A nanobody against the flagellar protein FliT

The target was FliT from Paenibacillus, with the sequence: MSLSNNGKDWVAEWLMQLKDYYLEILKEPSFEAYERVSSHINKCYEELAIYSIGPEHKTELQEIQRYHHQLIDIIQFEQSQLRNKMDLLDRKQAANNQYQRYQASQESFFLDRKQ

The starting binder was a nanobody of 126 residues: QVQLVESGGGLVQAGGSLRLSCAASGRTSSLRVVGWFRQAPGKEREIVGAIRLRSGKTYYADSVRGRVTISRDYAQNTVYLQMNSLKPEDTAVYYCAAAEFFDPRRFFRESKYDYWGQGTQVTVSS

In silico complex, binder last:
Amino acid sequence: MSLSNNGKDWVAEWLMQLKDYYLEILKEPSFEAYERVSSHINKCYEELAIYSIGPEHKTELQEIQRYHHQLIDIIQFEQSQLRNKMDLLDRKQAANNQYQRYQASQESFFLDRKQ
Amino acid sequence: QVQLVESGGGLVQAGGSLRLSCAASGRTSSLRVVGWFRQAPGKEREIVGAIRLRSGKTYYADSVRGRVTISRDYAQNTVYLQMNSLKPEDTAVYYCAAAEFFDPRRFFRESKYDYWGQGTQVTVSS
């Protein structure tokens, strides 16, 4: 079936495209995958805000909301893992700094004793 | 980073049929829509139709409704424009265009397409 460019169900078209972006991200989910399409997702939401979304779209909205929550969970998990790695590196850096300060303090102590 | 090449144009008798091809290469996985446009001598370039690459849903201009079909060969990254019952008014350079975002309200506008082919001539003789 062919449709003119007048579009008879703008909400359905925007929801379809929005769902497609979420499904693309969720095939190989990561923050980078989200970033590649985030401006397009934002545009879909901006266009949808123009319309009153009727109850015939409830099921698709629920699917999209579920995908959104899945994406948020994945991003939060990645952020948590990055914070853990950064905390570990900070602890290693702090331990190394303390060891270097201890060695410097011992050198100063020995020099004072020679006096 | 996407290249489009049209082929299949030529001279055809009125009432005849012709199939145009649009082969895409490069980073094609980001594409969402392919549109076919045409420009007759002395006229503005106008949409013929479009296909959403993920769903296969097609859209056609009123002037060609019922006479054209857009389809895709997913394996070959190629989109086709099948034109039937050709008229001398269909004489034009035909272009394929592609975009990474589909605007369902404005997809008929040239400005909504990021990549363009060089065009292929279709001449319909009476």

The site lay on a largely helical face of FliT. Target residues Trp10, Trp14, Met16 and Tyr21 offered nonpolar surface among the polar Glu13, Gln17, Asp20 and Glu24, while His40, Lys43, Glu47 and the loop residue Tyr51 extended the site. Numbering is sequential along each chain and follows no antibody scheme. All structures and binding outcomes here were computed, not measured. Each variant was made from the working design, the best obtained up to that point.

The first variant carried Arg54→Gly in CDR2. Its predicted affinity was about that of the starting binder. The arginine had rested against target Asp20 and formed a salt bridge with Glu24, but also lay near the like charge of Lys27. Glycine made no lasting contact. Elsewhere, binder Phe102 met target Glu13 as binder Lys57 and Tyr59 lost their bonds to it, and binder Arg27 approached target Arg36. Gains and losses may have cancelled, and the substitution was not kept.

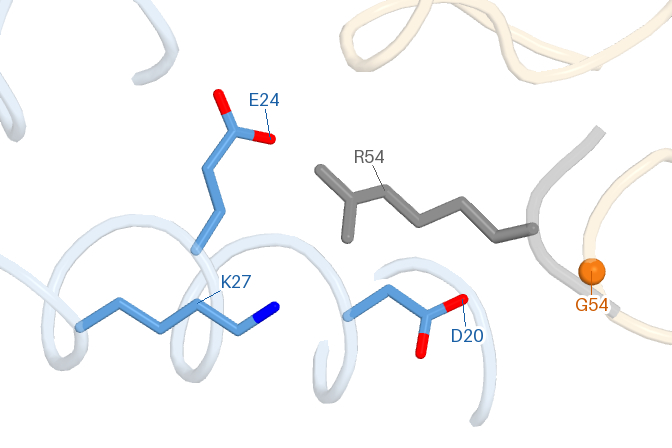
Arg54→Gly beside target Asp20, Glu24 and Lys27, with the old side chain gray, the new one orange and the target's residues blue. In every panel, a dashed line is a polar contact in that particular model; the text follows the consensus of the predictions, so the two can differ.

With Arg105→Tyr in CDR3, the binder was expected to bind less tightly. The arginine had lain against target Trp10 and hydrogen-bonded to Tyr51. The variant could not be placed reliably on FliT, so its contacts offered no explanation. Arg105 stayed.

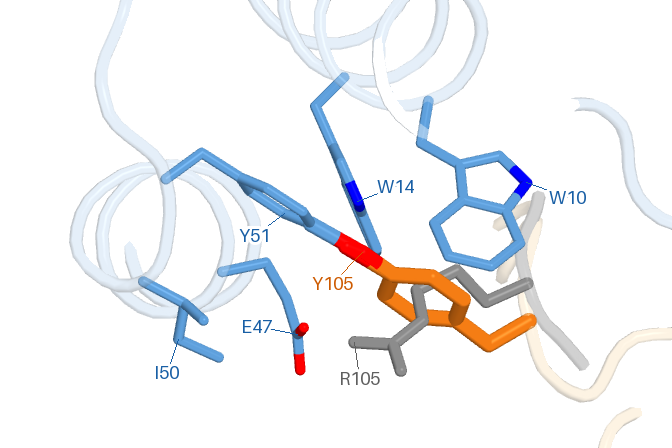
Arg105→Tyr with target Trp10, Trp14, Glu47 and Tyr51.

Asp103→Trp, also in CDR3, made the binder hold the target more tightly in the prediction. Aspartate had touched only target Trp14, whereas tryptophan reached Lys43 and Glu47 as well. A broad indole ring can cover both an aromatic neighbor and the hydrocarbon stems of charged side chains, which probably suited this patch better than a small carboxylate. This variant became the working design.

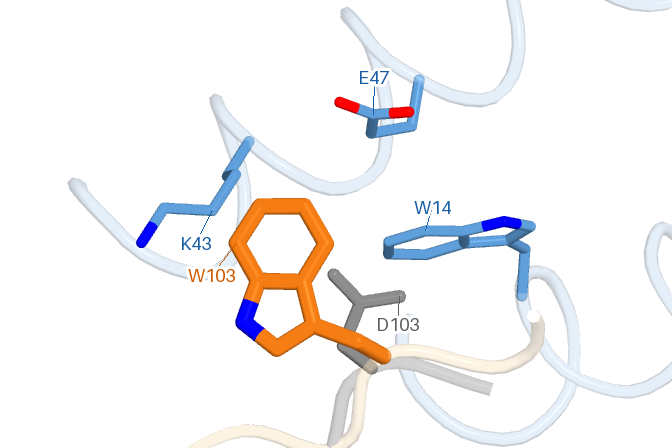
Asp103→Trp with target Trp14, Lys43 and Glu47.

With Arg52→His in place in CDR2, predicted binding fell. Arginine had held target Glu13 through both a salt bridge and a hydrogen bond to its backbone. Histidine, shorter and mostly uncharged, settled against target Met16 instead. A new contact between binder Tyr59 and target Trp10 apparently did not repay the loss, and Arg52 was retained.

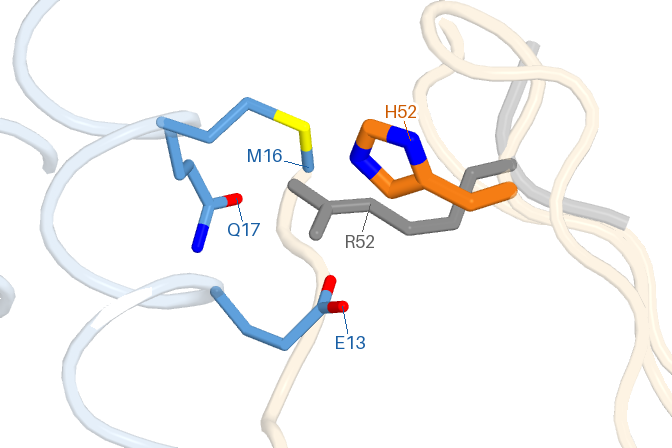
Arg52→His with target Glu13, Met16 and Gln17.

The next variant combined Arg52→Asn, Arg54→Asn and Arg105→Tyr. Relative to the working design, its computed affinity was greatly lowered. Asn52 only grazed target Glu13. Asn54 hydrogen-bonded to target Asp20 but lacked the salt bridge to Glu24, and Tyr105 lay against target Trp10 without bonding to Tyr51. Binder Asp62 gained a hydrogen bond to the backbone of target Ser4. The lost ion pairs were a plausible cause, although no single substitution could be blamed, and none was kept.

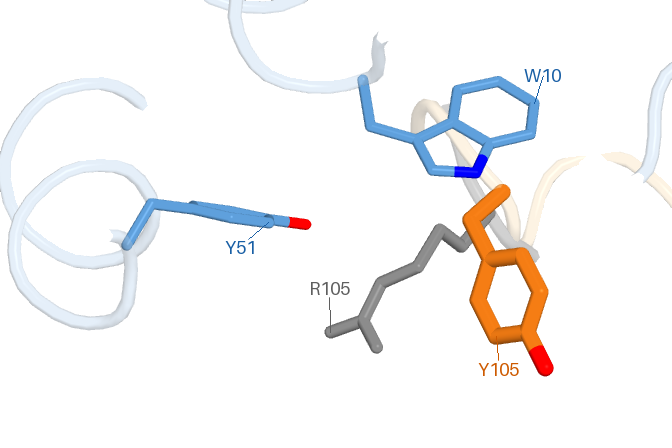
Arg105→Tyr, one of the three substitutions, with target Trp10 and Tyr51.

With Arg106→Phe in CDR3, the binder was expected to bind more weakly. The arginine had only brushed target Glu47, and phenylalanine found no steady partner, although the backbones of binder Asp62 and target Ser2 formed a hydrogen bond. These contacts explained little; a positive charge near Glu47 may have helped at a distance. The working design was unchanged.

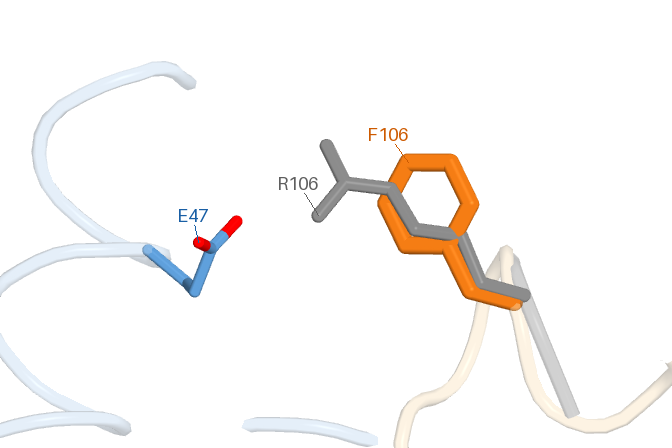
Arg106→Phe with target Glu47.

Together, Val33→Leu in CDR1 and Trp103→Asn and Arg106→Gly in CDR3 made the modelled grip on the target much looser. No dependable bound arrangement emerged. Val33 had made no regular contact and Arg106 only a marginal one, so removal of the indole from target Trp14, Lys43 and Glu47 was a natural suspect, though changes in loop shape could also have contributed. The variant was dropped.

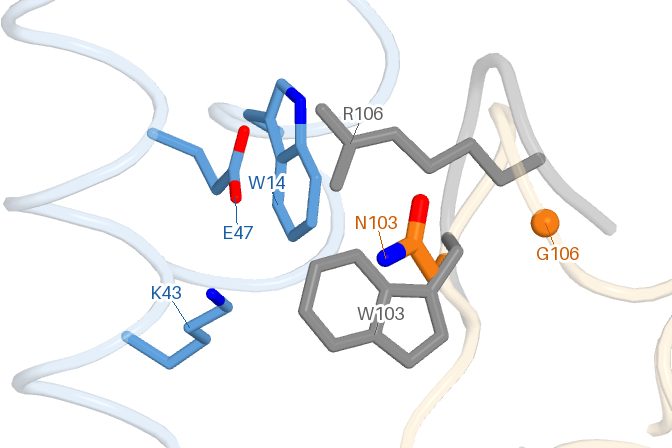
Trp103→Asn and Arg106→Gly with target Trp14, Lys43 and Glu47.

With Glu100→Arg, Pro104→Tyr and Phe107→Tyr in CDR3, predicted binding fell steeply. The backbone of Glu100 had hydrogen-bonded to target Tyr21, Pro104 had nestled among target Trp10, Glu13 and Trp14, and Phe107 had touched target Leu3 and Trp10. The variant's position was too uncertain to assign new contacts. Replacing a compact, rigid proline may have spoiled the fit, but its effect could not be separated from the others, and all three were discarded.

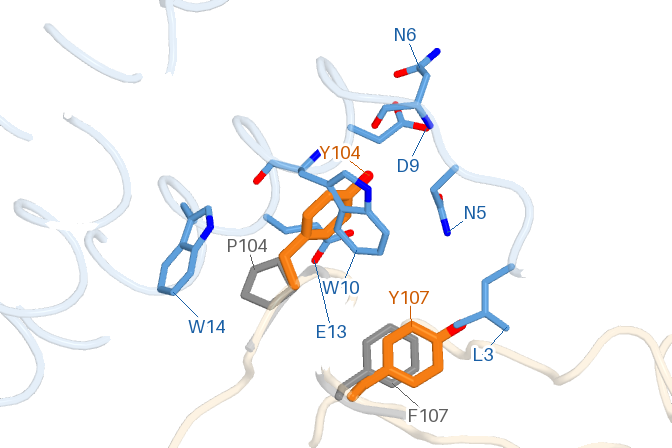
Pro104→Tyr and Phe107→Tyr, laid onto the earlier design's pose, with target Leu3, Trp10, Glu13 and Trp14.

Another variant carried Arg32→Tyr in CDR1. Its predicted affinity was higher than that of the working design. Arginine had leaned on target Tyr21 and paired with Glu24. Tyrosine gave up that salt bridge but spread across target Gln17, Asp20 and Tyr21, hydrogen-bonding to Asp20. Binder Arg54 and Lys57 also gained contacts with target Leu23 and Met16, respectively. A ring that combined packing with a polar bond seemed worth more here than the ion pair, and Tyr32 was carried forward.

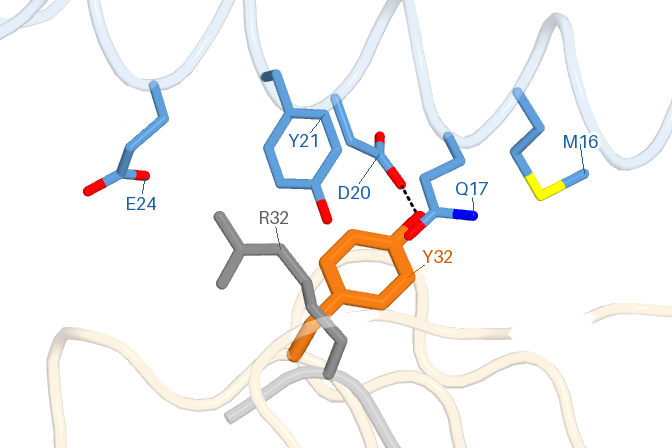
Arg32→Tyr with target Gln17, Asp20, Tyr21 and Glu24.

With Arg54→Gly and Lys57→Tyr in CDR2 and Glu100→Pro in CDR3, the binder was expected to bind more tightly. Gly54 scarcely reached target Asp20, shedding arginine's contacts with Leu23 and Glu24 and its closeness to Lys27. The neighboring binder Ser55 now hydrogen-bonded to target Asp20 and touched Met16. Tyr57 kept lysine's contact with target Met16 but not its salt bridge to Glu13. Pro100 preserved the backbone bond to target Tyr21 and added packing against His40. This variant alone could not apportion the gain, and all three substitutions entered the working design.

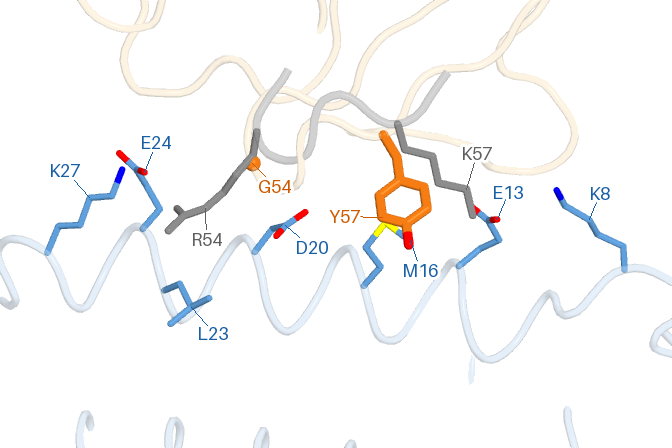
Arg54→Gly and Lys57→Tyr with target Glu13, Met16, Asp20, Leu23, Glu24 and Lys27.

Phe101→Ile in CDR3 made the binder adhere far less tightly in the prediction. The phenyl ring had sat among target Trp14, Gln17, Tyr21, His40, Lys43 and Cys44, bridging two helical segments. The isoleucine variant had no trustworthy placement; its smaller, branched side chain probably could not fill the same space or match the aromatic contacts. Phe101 remained.

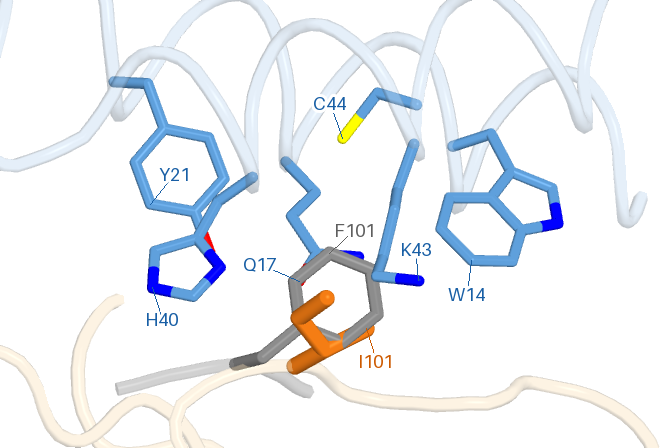
Phe101→Ile with target Trp14, Gln17, Tyr21, His40, Lys43 and Cys44.

With Tyr32→Leu, Arg52→Lys and Arg105→Met in place, one in each CDR, computed binding dropped sharply. The substitutions removed the hydroxyl directed at target Asp20, the guanidinium that held target Glu13 and the arginine lying on target Trp10. Lysine preserved the charge at binder position 52, but without a reliable complex it was unclear which loss mattered most. None was adopted.

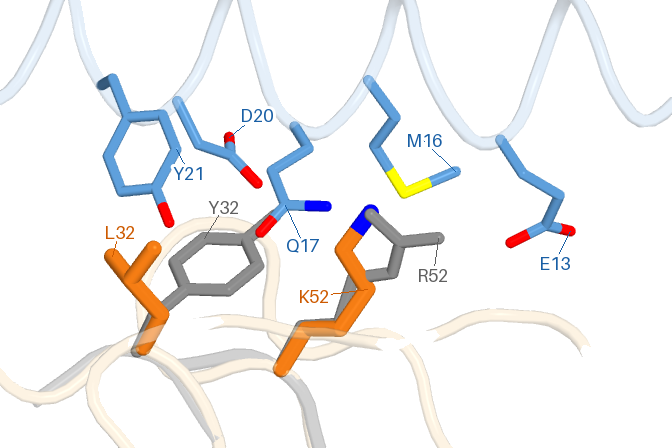
Tyr32→Leu and Arg52→Lys, laid onto the earlier design's pose, with target Glu13, Met16, Gln17, Asp20 and Tyr21.

A further variant joined Tyr32→Ser in CDR1 with Ser55→Tyr and Tyr59→Gln in CDR2. Its predicted affinity was much lower than the working design's. Tyr32 and Ser55 had both hydrogen-bonded to target Asp20, and Tyr59 to target Glu13. Shrinking one partner of Asp20 while enlarging the other might have left both a gap and a clash, but the model was too uncertain to show this. The variant was set aside.

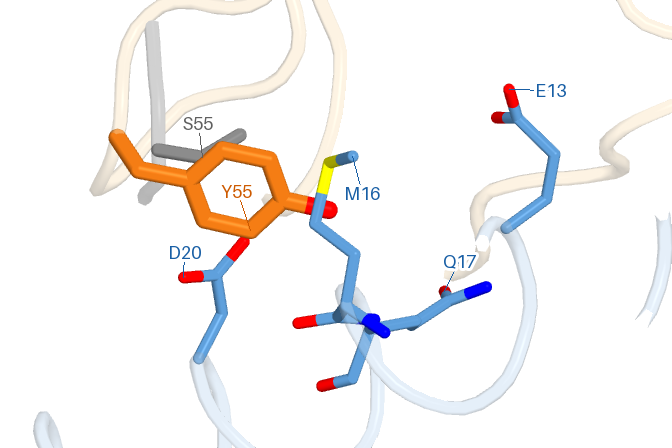
Ser55→Tyr, laid onto the earlier design's pose, with target Glu13, Met16, Gln17 and Asp20.

With Pro100→Ala, the binder was expected to bind far less tightly. Alanine kept the backbone hydrogen bond to target Tyr21 but no longer reached His40, and binder Ser55 lost a hydrogen bond to target Asp20. So large an effect suggested that proline both supplied packing and held CDR3 in shape next to binder Phe101. Pro100 was retained.

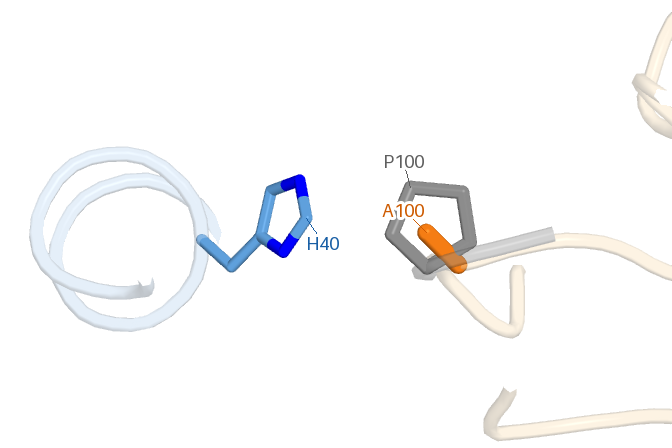
Pro100→Ala with target His40.

Gly54→Tyr left the predicted hold on the target about as before. Where glycine had only skimmed target Asp20, tyrosine lay across Asp20, Tyr21 and Glu24. Binder Ser55, however, lost its contact with target Met16 and its backbone hydrogen bond to Asp20. One set of contacts seemed to have been traded for another, and Gly54 stayed.

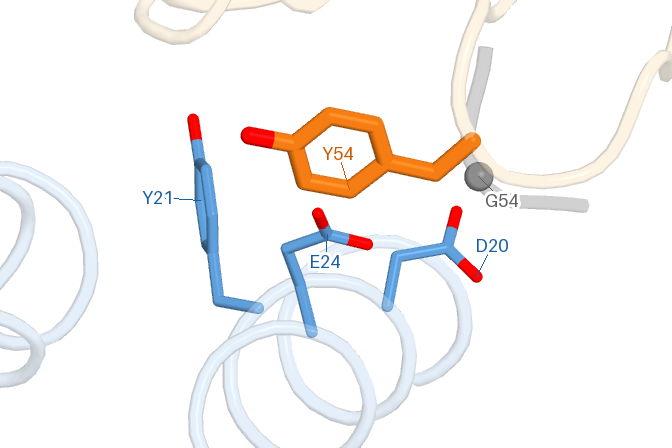
Gly54→Tyr with target Asp20, Tyr21 and Glu24.

The best design overall carried Arg32→Tyr, Arg54→Gly, Lys57→Tyr, Glu100→Pro and Asp103→Trp. It was predicted to bind far better than the starting nanobody, and its interface was modelled with moderate confidence. Its sequence was: QVQLVESGGGLVQAGGSLRLSCAASGRTSSLYVVGWFRQAPGKEREIVGAIRLGSGYTYYADSVRGRVTISRDYAQNTVYLQMNSLKPEDTAVYYCAAAPFFWPRRFFRESKYDYWGQGTQVTVSS

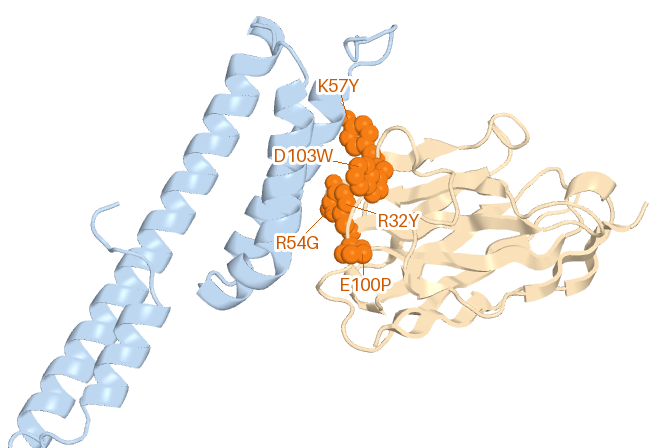
The whole final complex, with the target pale blue, the binder pale orange and the side chains that differ from the start as orange spheres.

For this face of FliT, the predictions favored a CDR3 rich in rings: proline at binder position 100 against target His40, phenylalanine at 101 between the helical segments, and tryptophan at 103 over target Trp14 and Lys43. Around this core they favored tyrosine at binder position 32, bonded to target Asp20, and arginine at 52, paired with target Glu13. Binder Ser55, Tyr57, Tyr59 and Pro104 also lined the interface but were never tested alone, while position 54 tolerated arginine, glycine or tyrosine. The predictions argued against trimming the rings at binder positions 100 and 101, against a shorter, neutral residue at 52, and against replacing Arg105 or Arg106 with an aromatic side chain.